The target was a DUF3299 domain-containing protein from Sphingomonadaceae.

Target sequence: MRVAGWMMPLENSSRQSHFVLLAYPPGCPFHLHALPNQFIEVRTSQPIAVEERRAITLTGTLRLTGQDESGIFYRLVNARQIDS

Starting binder sequence: NGGSSSAEAARRMRLLEKIARQMLRIFKERGMSSKERRRLIRKAARSMPAFIEKYPDASDAEVRAFLEAIANQ

Co-folded model of the target and the binder:
């Protein structure tokens, strides 16, 4: 699964393995393709550099989370950045 | 073509960028912990679809006010 969006760091370090992505679909900006909301919780296989000034693209395994009763959040596990 | 469709897409992308930028500013200015950041994100996620639909041309200041209101709940 590929997702693109804005990194929202959950930690204060310059490299992070756990953060939220405010996602938008790469090919259709009107809607999130298969995603019901625009936030994705991300867990990377390796820590990645914080990027605050541009969108990033990630690949990984997308999973539904039960953390929000509304189904607003998805989780991307084993994620890695594929654009810098 | 409805040029509005392409323009609407561009507006939404810019609005998402503003939301991300202002949320990051709030995280830093308030010194928010990981737990507090997740809580704000969850609260924002409830209201953000309606906000985006209703205010597709929101300014940075309007986005900030929206997020501040949520942060103060």
């Amino acid at each position: 699964m590929r997702v693109a969006g804005w990194m929202m760091p959950l930690e204060n370090s310059s490299r992070q393995s756990h953060f939220v992505l405010l996602a938008y679909p790469p090919g259709c900006p009107f809607h999130l393709h298969a995603l019901p909301n625009q936030f994705i919780e991300v867990r990377t296989s390796q820590p990645i550099a914080v990027e605050e000034r541009r969108a990033i693209t990630l690949t990984g395994t997308l999973r539904l989370t039960g953390q929000d009763e509304s189904g607003i959040f998805y989780r991307l596990v084993n994620a890695r950045q594929i654009d810098s | 073509n409805g040029g509005s469709s392409s323009a609407e897409a561009a507006r939404r992308m810019r609005l998402l960028e503003k939301i991300a930028r202002q949320m990051l500013r709030i995280f830093k200015e308030r010194g928010m912990s990981s737990k507090e950041r997740r809580r704000l994100i969850r609260k924002a996620a409830r209201s953000m679809p309606a906000f985006i639909e209703k205010y597709p041309d929101a300014s940075d200041a309007e986005v900030r006010a929206f997020l501040e209101a949520i942060a103060n709940q």

All structures and effects described here were computed, and none was measured in an experiment.

## Variant 1: L24E/I52V

Binder L24, in helix 1, packed against target P9 and E52, while binder I52, in helix 2, only grazed target Q38. With L24E/I52V, the design was far less likely to bind, by the model, and the starting design remained the parent. No reliable pose emerged. A glutamate at position 24 would replace a nonpolar contact with a negative charge beside target E52, a plausible cause, although I52V was not tested separately.

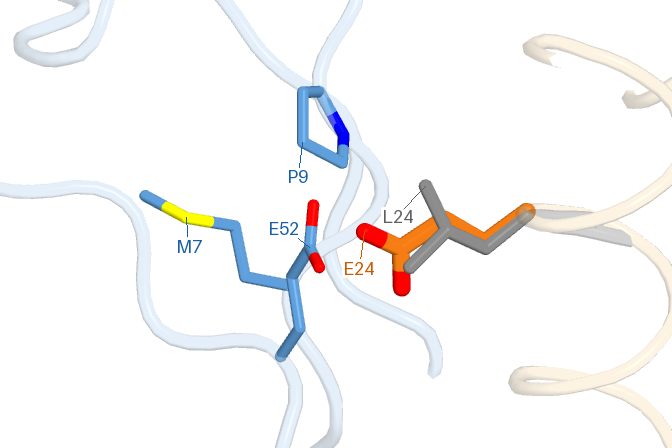
L24E near target M7, P9 and E52, with the variant overlaid on the parent's pose, the old side chain gray, the new one orange and target residues blue. Here and below, any dashes link polar atoms that lie close in one sampled model; the text goes by what most predictions agree on, which may be fewer bonds.

## Variant 2: L16R/E17K

Both substitutions lay in helix 1, where L16 rested on target L22 and Q38, and E17 on target W6. The pair brought a large predicted loss and was dropped. The model could not place the binder with confidence. Burying arginine's charge against a leucine is probably costly, and the charge reversal at position 17 may have added to that.

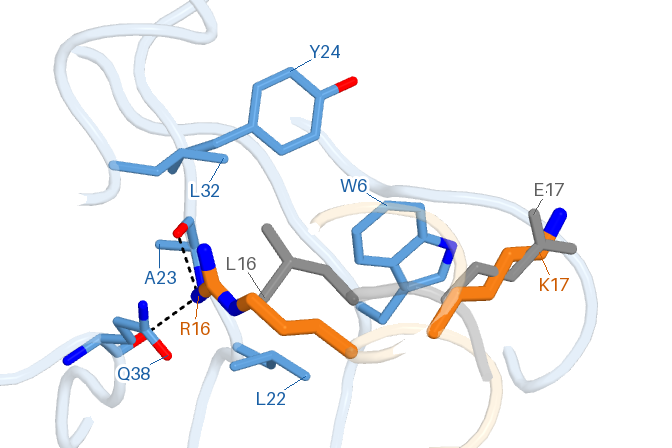
L16R/E17K overlaid on the parent's pose, among target W6, L22, A23, Y24, L32 and Q38.

## Variant 3: E8D/E17A

Binder E8 had no steady contact with the target, whereas its helix 1 neighbor E17 lay against target W6. This variant was predicted to bind much worse and was set aside. A17 still touched the tryptophan and D8 made no steady contact, while binder M48 lost its contact with target Q38. Alanine may cover the ring less well, and aspartate is a poorer helix former than glutamate, but the contacts alone did not explain so large a loss.

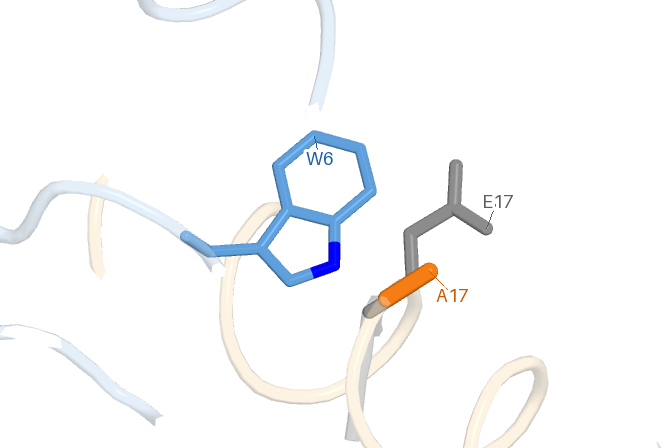
E17A beside target W6.

## Variant 4: S6P/I41E

S6, early in helix 1, made no lasting target contact. I41, in helix 2, packed on the target's strand residues V20 and F39. The modelled interface deteriorated sharply, so the parent stayed. The binder took a different pose, with P6 against target S84 and E41 merely brushing target L64, G66, Q67 and F73. The nonpolar patch at V20 and F39 probably could not accommodate a carboxylate.

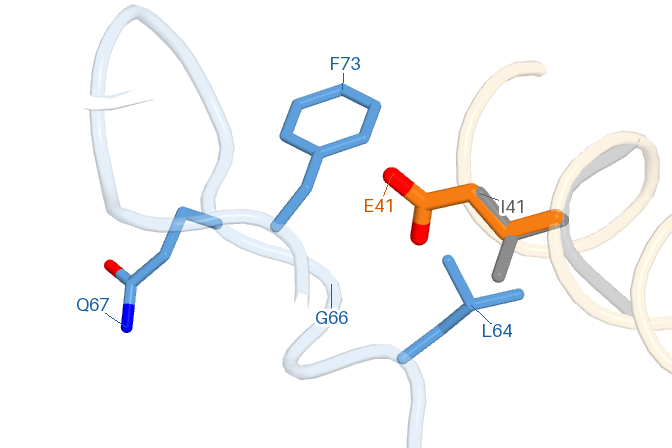
I41E near target L64, G66, Q67 and F73, with the parent overlaid on the new pose.

## Variant 5: A20H/I41V

Binder A20, in helix 1, touched target W6, and binder I41 sat on target V20 and F39. Predicted binding was essentially unchanged, and neither substitution was kept. H20 stayed on W6 and added a hydrogen bond to the backbone of target M7, while V41 retained both of isoleucine's partners. Binder M13 gained a contact with W6, but binder L24 lost target P9 and binder M48 lost target Q38. The gains and losses may have cancelled out.

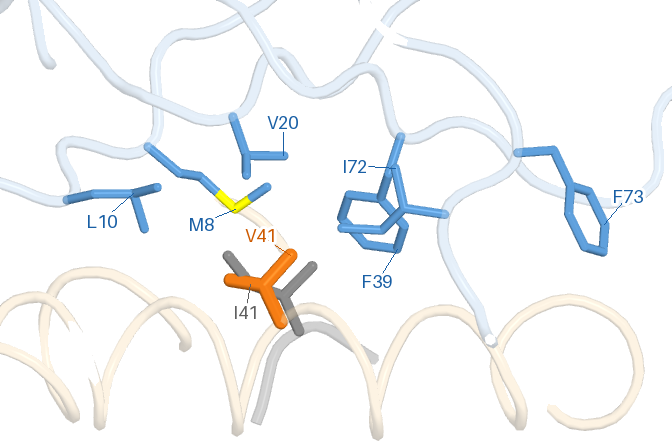
I41V among target M8, L10, V20, F39, I72 and F73.

## Variant 6: E17K/A20L

These substitutions were one turn apart in helix 1, and both original residues packed on target W6. The result was a much poorer predicted binder, which was discarded. It had no dependable pose. A branched leucine might crowd the tryptophan, though the histidine in variant 5 showed that a larger residue could fit at position 20. E17K had now appeared in two large losses, which made it suspect without proving it responsible.

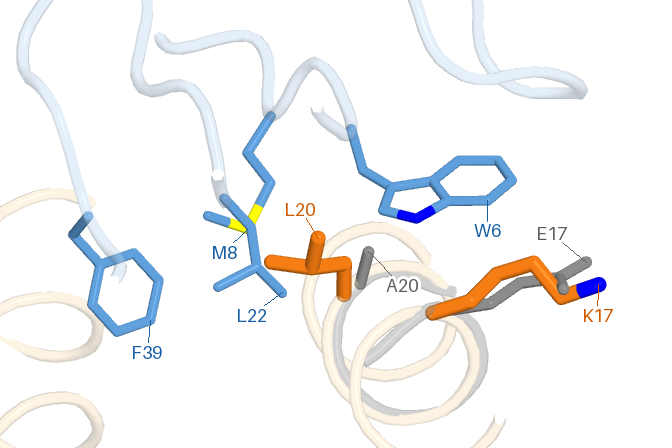
E17K/A20L overlaid on the parent's pose, near target W6, M8, L22 and F39.

## Variant 7: R37T/A45W

In helix 2, R37 hydrogen-bonded to the backbone of target P9 and to target N12, and packed on target L10. A45, two turns along, lay against target F39. By the model, the variant was far less likely to bind, and the parent was retained. No convincing complex was found. Threonine is probably too short to reach arginine's partners, and tryptophan may not fit where only a methyl group had been.

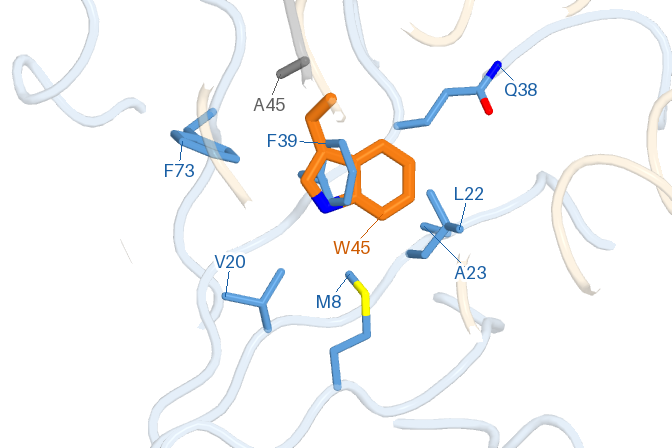
A45W overlaid on the parent's pose, with target M8, V20, L22, A23, Q38 and F39 nearby.

## Variant 8: L16E/R46L

Binder L16 packed on target L22 and Q38, while R46, in helix 2, had no stable target contact. The pair was predicted to bind worse and was not carried forward. E16 only skimmed target W6, L22, A23, Y24, P25 and Q38, and L46 just reached target S70. Binder P49 gained a contact with target P36 as binder M48 lost Q38. As in variant 2, a charge seemed a poor substitute for leucine on this largely nonpolar surface.

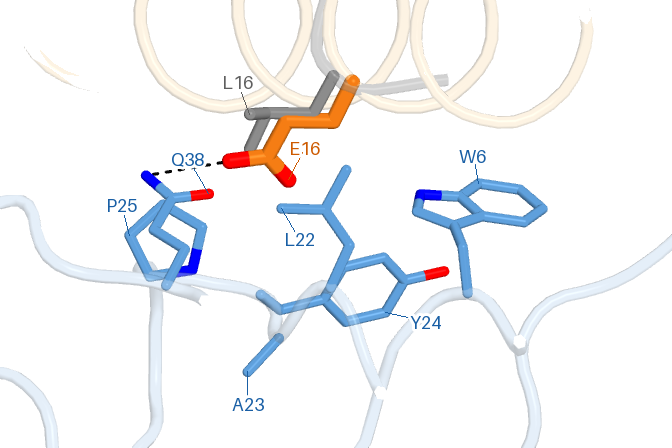
L16E among target W6, L22, A23, Y24, P25 and Q38.

## Variant 9: A9G/A45E

A9, in helix 1, had no steady target partner, and A45, in helix 2, touched target F39. The substitutions gave a predicted loss, leaving the parent in place. The binder shifted to another pose, in which G9 made a backbone hydrogen bond with target A4, and E45 packed on target R63 and L64 and hydrogen-bonded to the L64 backbone. Glutamate was probably too large and polar for the original site, and glycine may have loosened the helix.

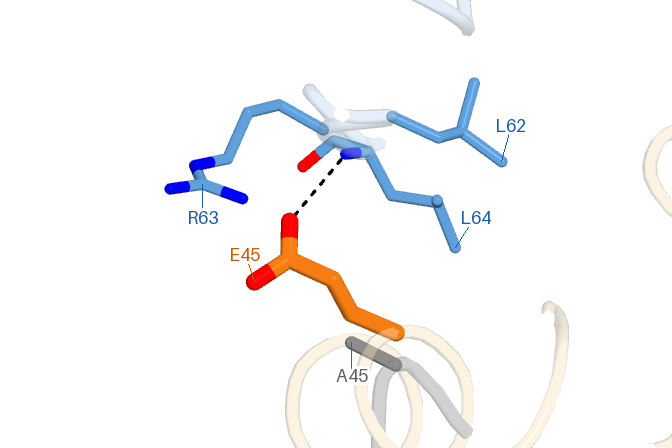
A45E by target L62, R63 and L64, with the parent overlaid on the new pose.

## Variant 10: M13K/E68D

M13, in helix 1, packed on target Y24, whereas E68, in helix 3, made no consistent target contact. The modelled interface improved, and this variant became the parent. K13 lay against both W6 and Y24 of the target, and D68 still had no steady partner. Lysine can rest its carbon chain on aromatic rings and present its charge to their faces, so M13K was the likelier contributor, though it was not isolated. Binder M48 again lost target Q38, suggesting that this contact was dispensable.

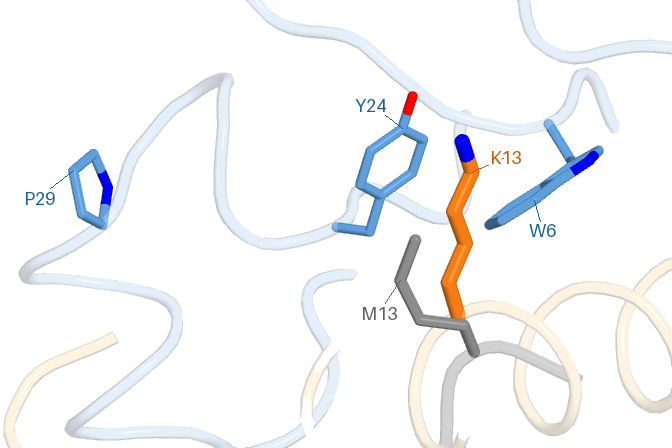
M13K near target W6, Y24 and P29.

## Variant 11: R42V/A45F

In the parent's helix 2, R42 packed on the target loop at S70 and G71, and A45 adjoined target F39. A large predicted loss followed, and both substitutions were dropped. The model settled on no trustworthy pose. Valine would lack arginine's reach to the loop, and phenylalanine might collide with F39. Every larger residue tried at position 45 had accompanied a loss, consistent with a tight space.

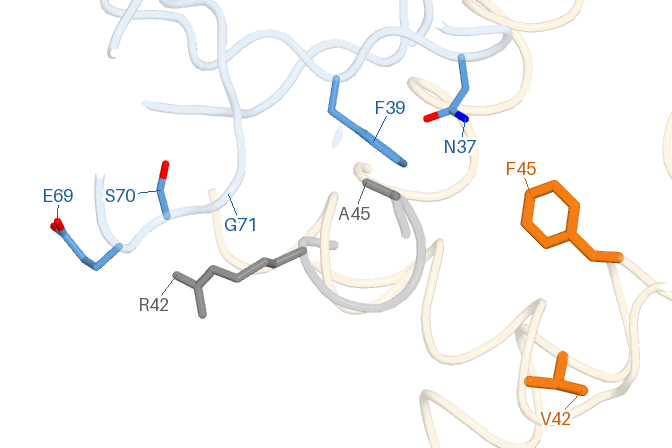
R42V/A45F overlaid on the parent's pose, near target N37, F39, E69, S70 and G71.

## Variant 12: I19H/R42F

Binder I19, in helix 1, rested on target L22, and binder R42 on target S70 and G71. This design was predicted to bind far worse than the parent, which was kept. Its placement on the target was uncertain. Histidine would be a more polar partner for L22, and a rigid phenyl ring may suit the polar loop less well than a flexible arginine. Either could account for the loss.

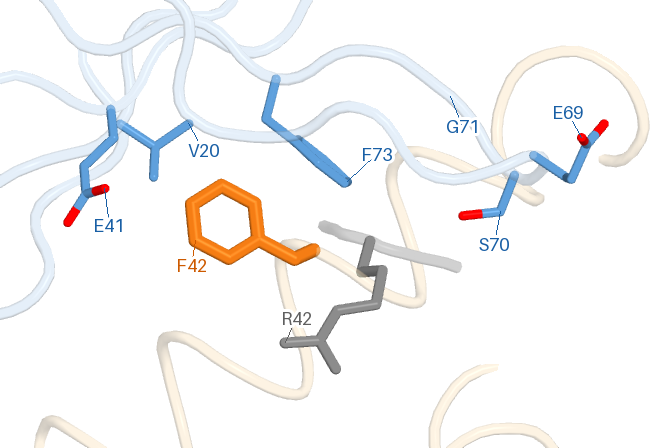
R42F near target V20, E41, E69, S70, G71 and F73.

## Variant 13: L16I/R37D

In this parent, L16 packed on target W6, L22 and Y24, while R37 touched target L10 and hydrogen-bonded to the backbone of target P9. The modelled interface deteriorated severely, and the variant was rejected. There was no reliable pose to inspect. Aspartate is short and cannot normally donate a hydrogen bond as arginine does. Isoleucine, although nonpolar, branches closer to the backbone than leucine and may also have fitted poorly.

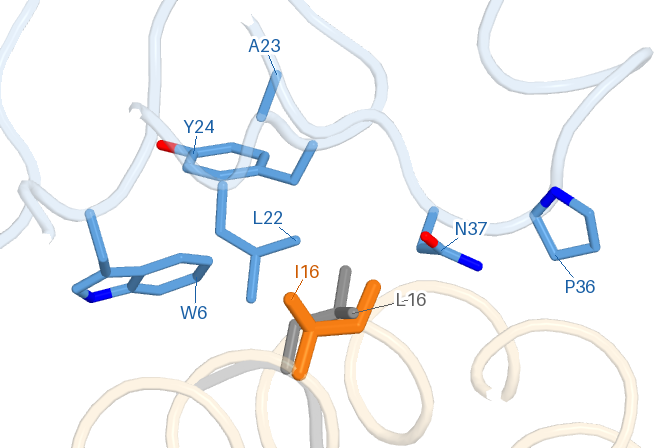
L16I overlaid on the parent's pose, among target W6, L22, A23, Y24, P36 and N37.

## Variant 14: R12V/I19D

Both positions were in helix 1, where R12 lightly touched target P36 and N37, and I19 packed on target L22. The variant was much less likely to bind, by the model, so the parent stood. No well-defined complex resulted. Placing a carboxylate against L22 seemed the likelier problem, since R12 had so little contact to lose and a polar residue at position 19 had also accompanied the loss in variant 12.

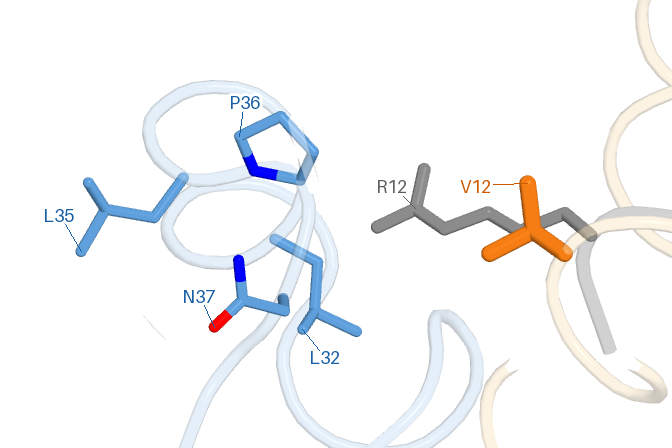
R12V overlaid on the parent's pose, near target L32, L35, P36 and N37.

## Variant 15: K13Q/P49Q

Binder K13 lay on target W6 and Y24, and P49, in helix 2, packed on target P36. The two glutamines made a poorer predicted binder and were not kept. Q13 held only Y24, Q49 barely reached target P36 and Q38, and binder L16 lost its contact with W6. Thinner packing at both sites probably contributed, though their shares could not be separated.

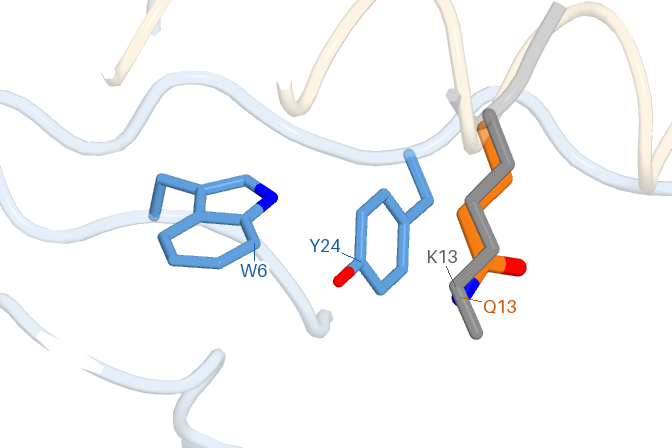
K13Q beside target W6 and Y24.

## Variant 16: N1K/I41V

N1, at the binder's loop-like start, had no steady target contact, while I41 packed on target V20, F39 and I72. The predicted loss was large, and the parent was unchanged. K1 found no lasting partner, V41 kept V20 and F39 but lost I72, and binder M23 came away from F39. The shorter valine may have underfilled the patch. Yet I41V had been tolerated alongside A20H in the earlier parent, so any cost apparently depended on its surroundings.

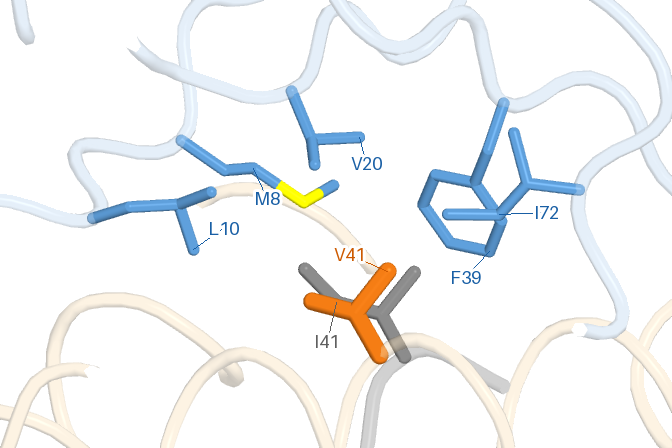
I41V among target M8, L10, V20, F39 and I72.

## Variant 17: S6P/K13H

In helix 1, S6 had no regular target partner, and K13 contacted target W6 and Y24. By the model, the variant was about as likely to bind as the parent, which was retained. P6 made no steady contact, H13 touched only Y24, and the salt bridge from binder R38 to target E41 disappeared. Neither that bridge nor position 13's contact with W6 seemed essential, perhaps because histidine's ring paired well with Y24. The tolerance of S6P also pointed to I41E as the main problem in variant 4.

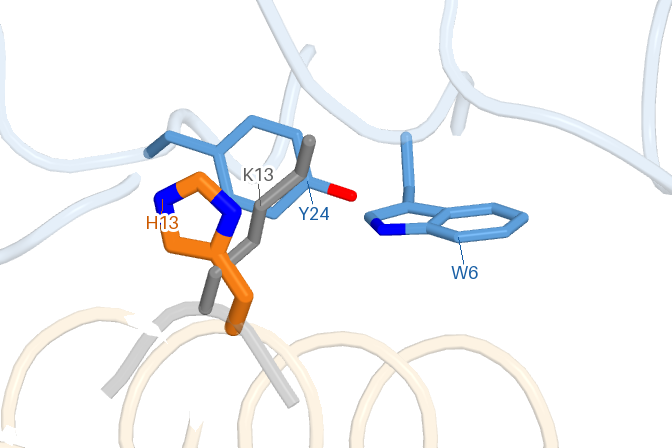
K13H beside target W6 and Y24.

## Variant 18: R21F/R38M

R21, in helix 1, had no steady target contact. R38, in helix 2, packed on target L10 and formed a salt bridge with target E41. The pair was predicted to bind better and replaced the parent. F21 packed on target R53, while M38 gave up the salt bridge but touched both L10 and V20 of the target. An aromatic ring can stack against arginine, and methionine suits a nonpolar patch. Removing the charge may also have helped, since binder R38 had sat near target R43 in the starting design. Neither substitution was tested alone.

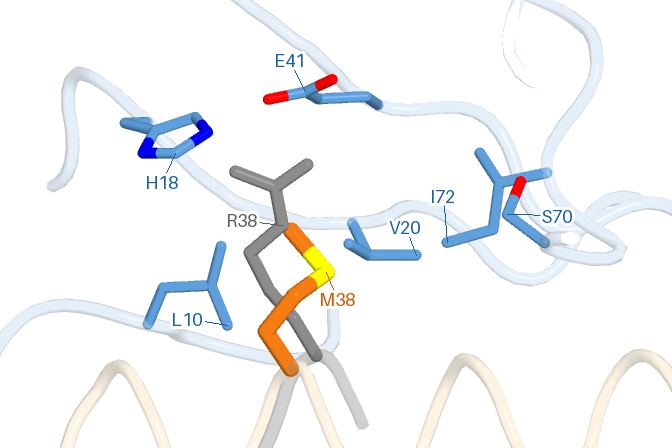
R38M among target L10, H18, V20, E41, S70 and I72.

## The resulting design

The best design carried M13K/R21F/R38M/E68D. It was predicted to bind better than the starting design, and its modelled interface was confident.

Final binder sequence: NGGSSSAEAARRKRLLEKIAFQMLRIFKERGMSSKERMRLIRKAARSMPAFIEKYPDASDAEVRAFLDAIANQ

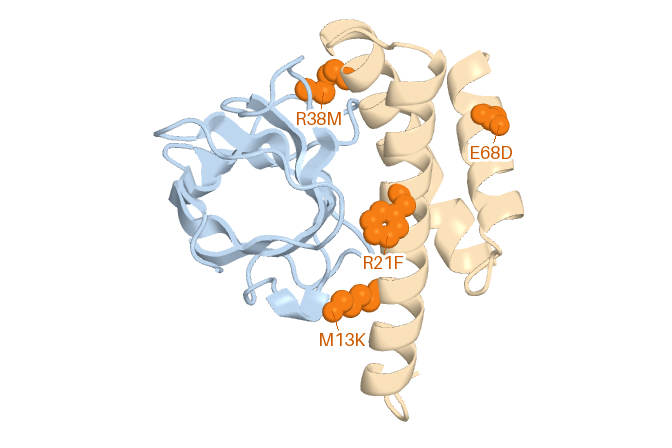
The whole final complex, with the target pale blue, the binder pale orange and the side chains that differ from the start as orange spheres.

## What the target wants

The predictions favored two helices laying mostly nonpolar side chains across the target's strands. In helix 1, L16 covered target W6, L22 and Y24, while M23, L24 and F27 gathered around target M8. In helix 2, M38 and I41 covered target L10, V20 and F39, and M48 reached target L22, N37 and F39. Isoleucine was the safer choice at position 41, and a small alanine was preferred at position 45, against F39.

Around this core, the model favored long or aromatic side chains on the binder: lysine or histidine at 13 by target Y24, glutamate at 17 on target W6, and phenylalanine at 21 on target R53. The best design also kept K28 paired with target E52, R37 bonded to the backbone of target P9, and R42 against the loop at target S70.

Predicted losses accompanied charges at binder positions 16, 19, 24, 41 and 45, bulky rings at 45, and every replacement tried for E17, R37 or R42. Because substitutions came in pairs, these preferences remained inferences, but the predictions favored close nonpolar packing in the center, with charged groups kept to the rim.